The target is a DUF1257 domain-containing protein from Archaeoglobus fulgidus.

Target sequence: MRTRIKNPNREIARLAFEKLVEKYNAKKTSEVVDFFGKRVRVDFGMALKNGTLGIIISDEIEFVGDRFILGNIFEEAQREFGKYYVSIAVMESLRAMGYRVSGKELEGGILIEANR

Starting minibinder sequence: HFRFLIPNLKEIRKGLMEARGMTKEEVEKKVVTRDDREEVVQYNFRKLYHKKPQKKPILVFLLMKVFGMTEEEADEFLKEPN

In silico complex, binder last:
Amino acid sequence: MRTRIKNPNREIARLAFEKLVEKYNAKKTSEVVDFFGKRVRVDFGMALKNGTLGIIISDEIEFVGDRFILGNIFEEAQREFGKYYVSIAVMESLRAMGYRVSGKELEGGILIEANR
Amino acid sequence: HFRFLIPNLKEIRKGLMEARGMTKEEVEKKVVTRDDREEVVQYNFRKLYHKKPQKKPILVFLLMKVFGMTEEEADEFLKEPN
């Protein structure tokens, strides 16, 4: 059976979102504007030059933003966040096991190496 | 001593072709989601288990910590055939 991430780790999500903020050279915010123009308070958010995007963390991670204004950035950010989240989660887990861990961005993704 | 790739979009599509038997045409049309990456990562952990069973403790721990599986769920998942 395939399993989705259950009960996301808030600290890992925070770190992954910081990577998004860096990638887009954005400003952090606690509110975003959704597709309907409604202001929504989020756990982590960022302001881009033409829109806002953020996440709400519960038993899952929900992305909030105006897909029309953000265009392909909305989907790109979700993919990049997922990449950062999973990579940080794996690296932190290996560190908890006592490994020295590095990550390297390659054409195929993030290569994680762990040694003790 | 442990090496593992967290896939980008291109590698996720390759993983879906292996894990689900999707054709190249099918994966190119698909909107790739976060769930798809997670599925491919889990599949690749199982592939690694079948090739190197001695890595089971690391893989069980990763499935538990990254994906929220119980130890029993992770053990059952790794035992499944590819």

All structures and binding outcomes here were predicted by computer, and none was measured in an experiment.

The first mutant, E39W, left the binder's predicted hold on the target as it was in the starting design, which served as the baseline. Neither glutamate nor tryptophan at this position in the binder's third helix made steady contact with the target. Elsewhere, binder L9 picked up target R79, while binder E38 lost a hydrogen bond to the backbone of target I5. The larger ring apparently found nothing useful to rest against, and the change was dropped.

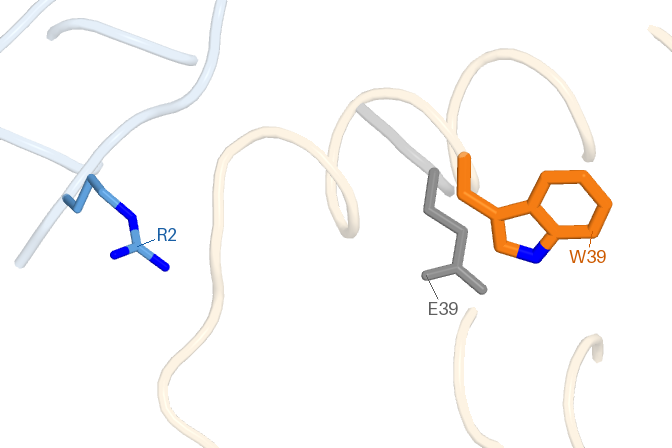
E39W is shown near target R2, with the old side chain in gray, the new one in orange and the target in blue. The close-ups each come from a single predicted structure, whose polar contacts are dashed; a bond that most other predictions lack is treated as absent in the text.

Grafting K65L onto the baseline left its modelled grip unchanged. Lysine, in the binder's fourth helix, had only grazed target S93, and leucine settled against it. However, binder F61 lost its own contact with S93, while binder L62 reached target M97. This looked like a reshuffling of contacts with no net gain, and K65 stayed.

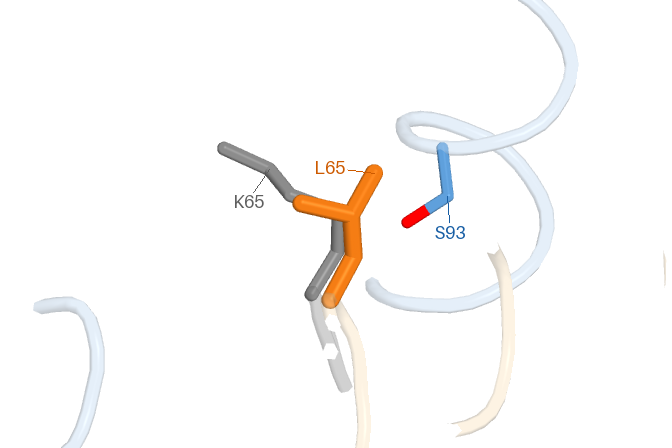
K65L is shown with target S93.

F4I probably left the binder holding the target just as tightly, going by the prediction. Position 4 lay in the binder's first strand and hydrogen-bonded to target I112, backbone to backbone. Isoleucine kept that link, as one might expect of a hydrophobic, beta-branched residue that is comfortable in strands. Neighboring contacts shifted in both directions, and the baseline kept F4.

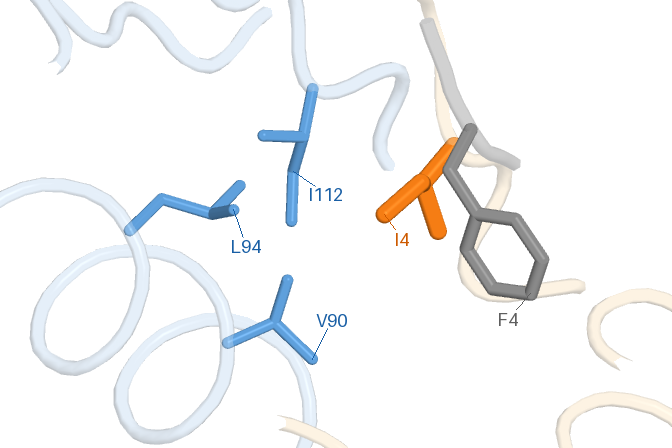
F4I is shown with target V90, L94 and I112.

No effect on affinity was expected from F2V. In the same binder strand, phenylalanine had leaned on target L94 and shared a backbone hydrogen bond with target A114. Valine kept the bond and rested against A114, while binder F4 took over the contact with L94. That substitution by a neighbor may explain why the ring was dispensable. The change was not kept.

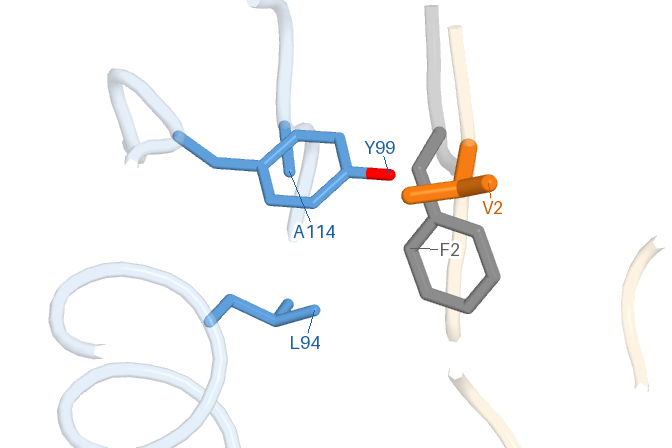
F2V is shown with target L94, Y99 and A114.

My read of the prediction for Q42F was that it probably made no real difference. Glutamine, in the binder's third helix, had touched target T3 and hydrogen-bonded to its backbone. Phenylalanine could not make that bond, but it spread across target M1, R2 and T3. Broader packing may have paid for the lost polar contact, and the baseline stayed put.

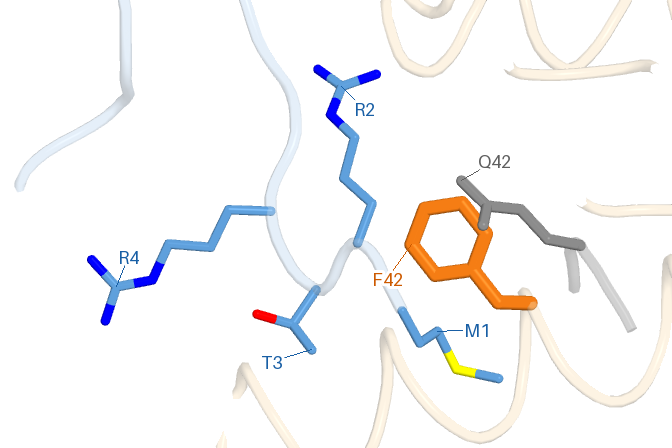
Q42F is shown with target M1, R2, R3's position occupied by T3, and R4.

F61Y tightened the binder's predicted hold relative to the baseline. Both rings lay against S93 and M97 on a target helix, and the added hydroxyl made no identified hydrogen bond. Tyrosine may suit this partly polar patch because it keeps the aromatic face while offering a polar tip to water. Farther away, binder R34 and E38 gained hydrogen bonds to target T3, and binder N8 lost one to the backbone of target E107. The local contacts did not establish the cause, but this mutant became the baseline.

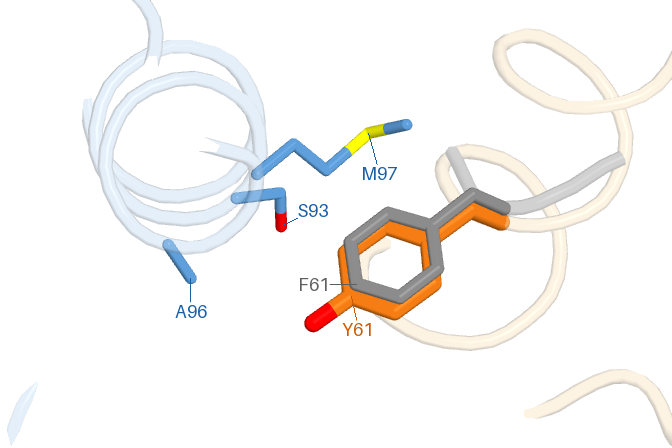
F61Y is shown with target S93, A96 and M97.

Grafting F45W onto the new baseline greatly loosened its predicted grip. Phenylalanine, in the binder's third helix, had only brushed target V90, yet with tryptophan the complex could no longer be modelled reliably. There were therefore no trustworthy new contacts to compare. Perhaps F45 filled a snug space that supported the binder's fold or binding face, and the larger ring did not fit. F45 was retained.

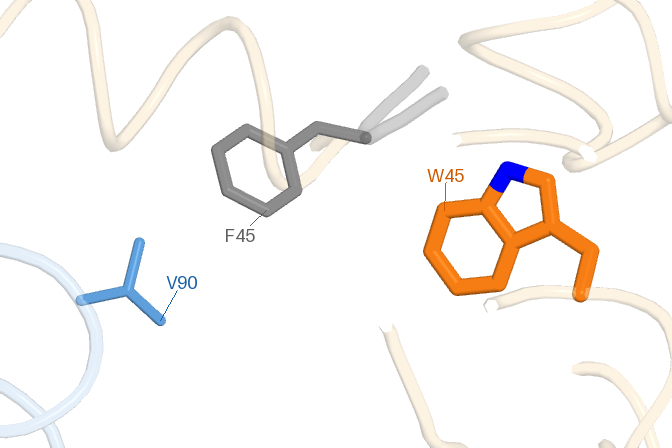
F45W is overlaid on the earlier design's pose, with target V90.

By the prediction, E11K probably left the binder attached far less tightly. Glutamate and lysine, in the binder's first helix, both touched target G108. Binder L5 lost contact with target I110 and L111, and binder R34 lost its hydrogen bond to target T3, though binder F2 and R3 gained contacts. These shifts did not explain so large a drop. The charge reversal may have disturbed the local electrostatics, and it was discarded.

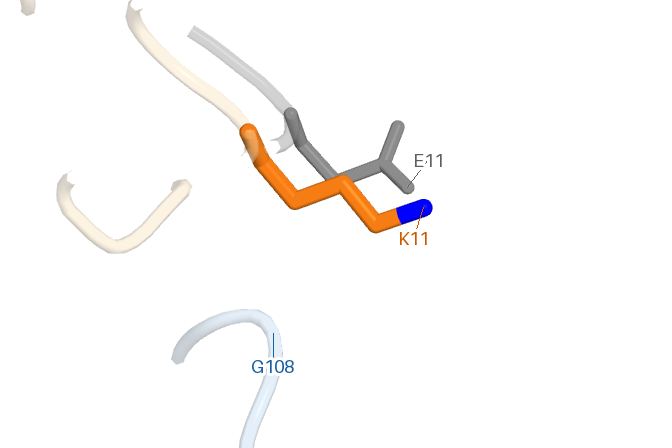
E11K is shown with target G108.

The computed effect of L62D on affinity was severely detrimental. Leucine, in the binder's fourth helix, had nestled against target V90 and L94, and the aspartate mutant had no dependable binding arrangement. Burying a carboxylate against hydrophobic side chains strips away its water without supplying a polar partner. That was the likely problem here, and L62 stayed.

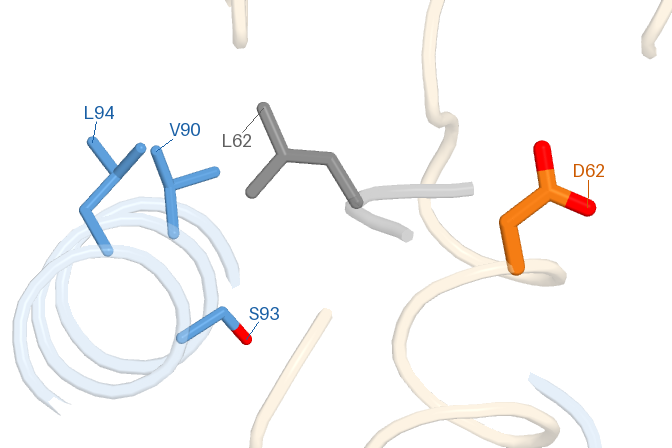
L62D is overlaid on the earlier design's pose, with target V90, S93 and L94.

I read the prediction for F4M as a probable loss in affinity. Methionine kept the backbone hydrogen bond to target I112 and even added contact with target V90. Elsewhere, binder R34 lost its hydrogen bond to target T3, and binder D35 lost its salt bridge to target R4. Since isoleucine had been tolerated, the missing ring alone was an unlikely cause. Flexible methionine may have braced the strand less well than either phenylalanine or isoleucine, and it was rejected.

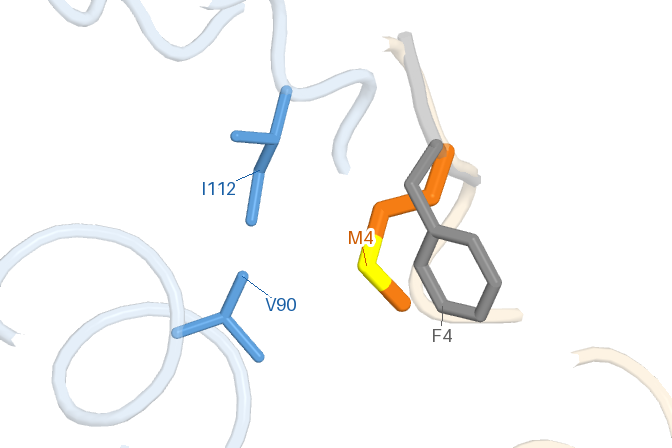
F4M is shown with target V90 and I112.

H1V left the modelled hold about where the baseline had it. Histidine, at the binder's N-terminus, had rested on target N115, whereas valine only skimmed target E113, A114 and N115. Chain ends are often mobile, so the original contact may have been worth little. The change was not carried forward.

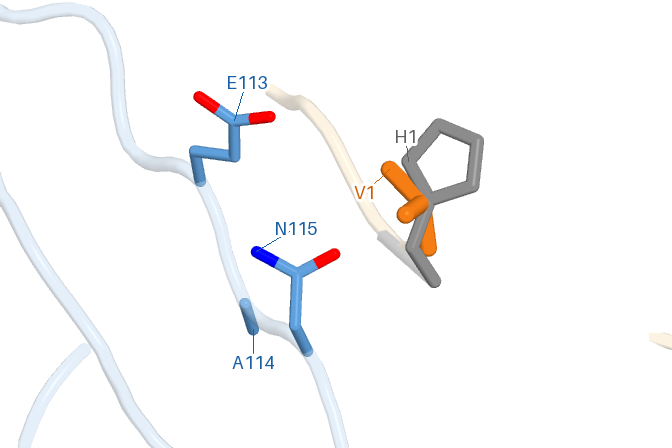
H1V is shown with target E113, A114 and N115.

Putting F45E into the baseline sharply weakened its predicted grip. The slight contact between phenylalanine and target V90 gave way to a complex too uncertain to interpret. With both a larger aromatic residue and a charged one faring badly, this position seemed to need a hydrophobic side chain of the right size. A residue that hardly meets the target can still matter, possibly by holding the binder in shape, and F45 again stayed.

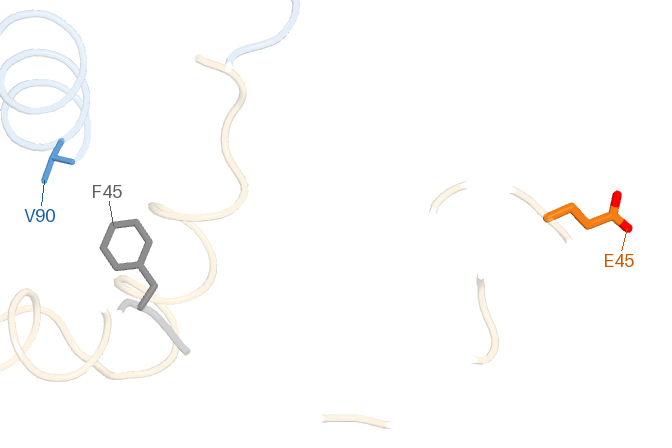
F45E is overlaid on the earlier design's pose, with target V90.

L5I probably left the binder less tightly bound, according to the prediction. Leucine, in the binder's first strand, had stretched along target G108, G109, I110 and L111, while isoleucine reached only G109 and L111. Binder R34 also lost contacts with target T3, F63 and Q78. Isoleucine branches closer to the backbone, and that shape may have fitted this surface less well despite its similar hydrophobicity. The baseline kept L5.

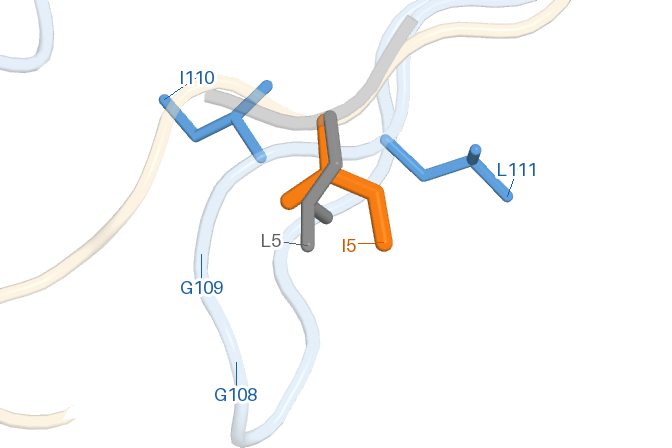
L5I is shown with target G108, G109, I110 and L111.

The predicted effect of R37L on affinity was beneficial. Arginine, in the binder's third helix, had touched target K83 and hydrogen-bonded to the backbone of target R79. Leucine gave up that bond and lay against target G82 and K83, while binder I6 gained contact with K83 and binder I12 with R79. Glycine leaves room on a helix for a nonpolar side chain, and removing a positive charge beside R79 and K83 may also have eased repulsion. R37L joined F61Y in the baseline.

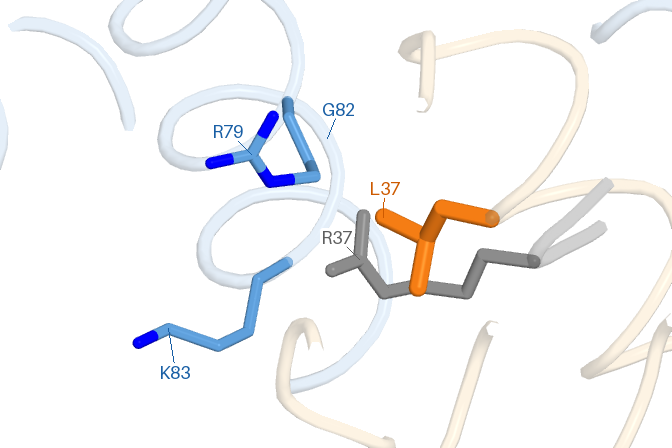
R37L is shown with target R79, G82 and K83.

For V66N, my reading of the model was a probable loss in affinity. Valine, in the binder's fourth helix, had fitted against target V86, A89 and V90. Asparagine gained a hydrogen bond to target S93 but lost V86, and binder R34 lost contacts with target I61, F63 and Q78. The new bond apparently did not repay the cost of placing an amide on a hydrophobic patch, so V66 remained.

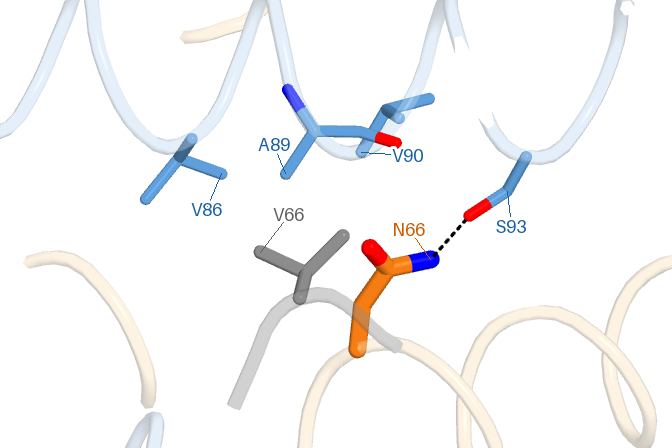
V66N is shown with target V86, A89, V90 and S93.

D35E left the computed hold on the target much as it was. Aspartate, in the binder's third helix, had formed a salt bridge with target R4, whereas the longer glutamate merely grazed target T3. Salt bridges exposed to water often contribute little, which may be why this one could be spared. The baseline kept D35.

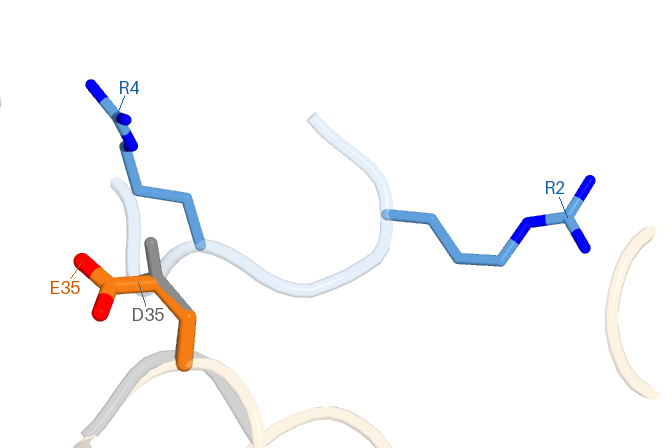
D35E is shown with target R2 and R4.

Adding K65R to the baseline did not alter its predicted grip. Lysine had made glancing contact with target S93, and arginine did no more than brush S93 and A96. Together with the earlier leucine mutant, this suggested a tolerant position at the rim of the interface. The change was set aside.

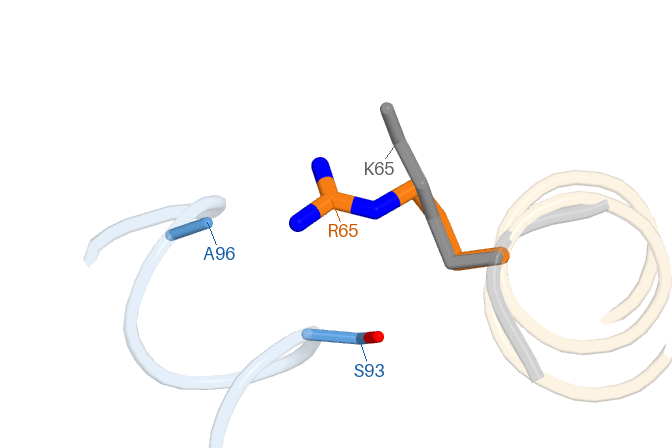
K65R is shown with target S93 and A96.

F2M probably left the binder just as tightly bound in the model. Methionine traded contact with target L94 for target Y99 and preserved the backbone hydrogen bond to target A114. As with valine, binder F4 stepped in against L94. The backbone pairing seemed to matter more here than the choice of hydrophobic side chain, and F2 was kept.

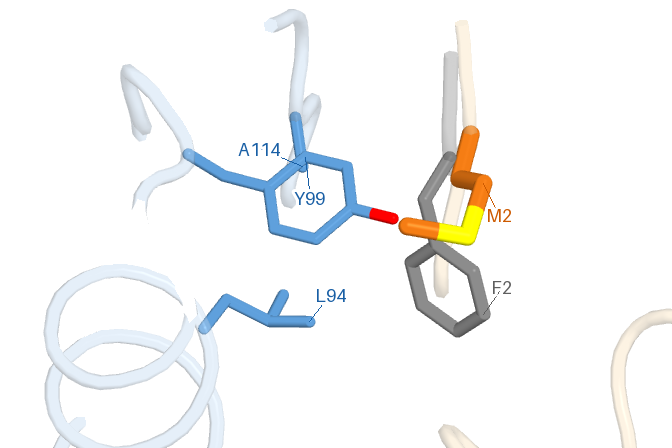
F2M is shown with target L94, Y99 and A114.

L9E had no expected effect on affinity. Leucine, in the binder's first helix, had rested against target R79, and glutamate kept that contact while adding a salt bridge. The attraction may have been offset by the cost of pulling both charges away from water. The change was not adopted.

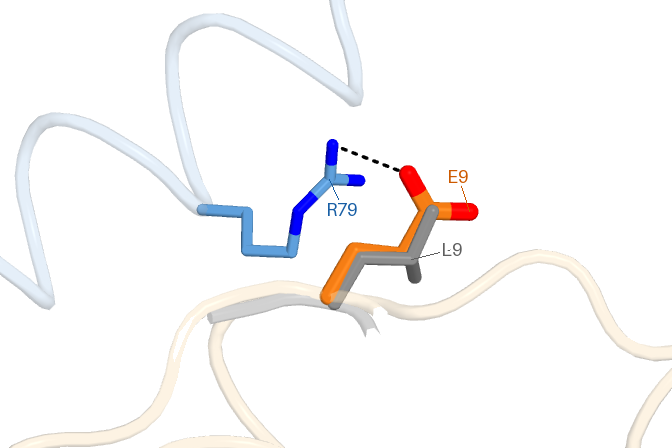
L9E is shown with target R79.

The best design overall carried F61Y and R37L. It was predicted to bind far better than the starting design, and its interface was modelled with confidence.

Final minibinder sequence: HFRFLIPNLKEIRKGLMEARGMTKEEVEKKVVTRDDLEEVVQYNFRKLYHKKPQKKPILVYLLMKVFGMTEEEADEFLKEPN

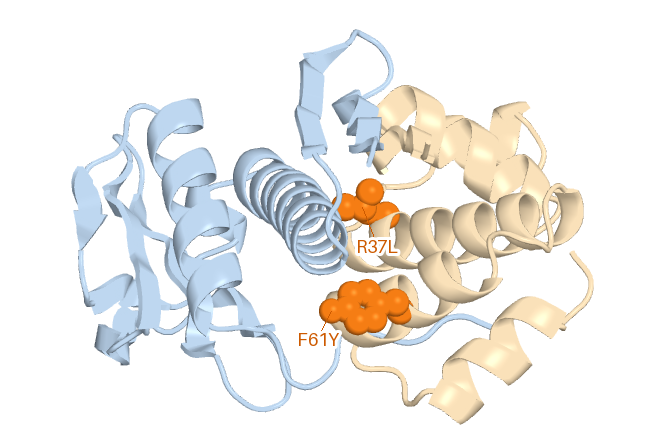
The final complex is shown with the target in pale blue, the binder in pale orange and the side chains that differ from the start as orange spheres.

For this target, the predictions favored a binder strand paired through its backbone with target I110, I112 and A114. Along that strand, they preferred leucine to isoleucine at position 5, and phenylalanine or isoleucine to methionine at position 4. They also favored nonpolar cover for the target helix, with binder L62 against V90 and L94, binder V66 against V86, A89 and V90, and binder L37 against G82 and K83. Tyrosine was the preferred ring at binder position 61, beside target S93 and M97.

The predictions argued against polar or charged replacements for binder L62 and V66, against enlarging or charging binder F45, and against reversing the charge of binder E11. Binder positions 1, 2, 9, 35, 39, 42 and 65 tolerated the changes tried, and a new hydrogen bond or salt bridge did not by itself bring tighter predicted binding.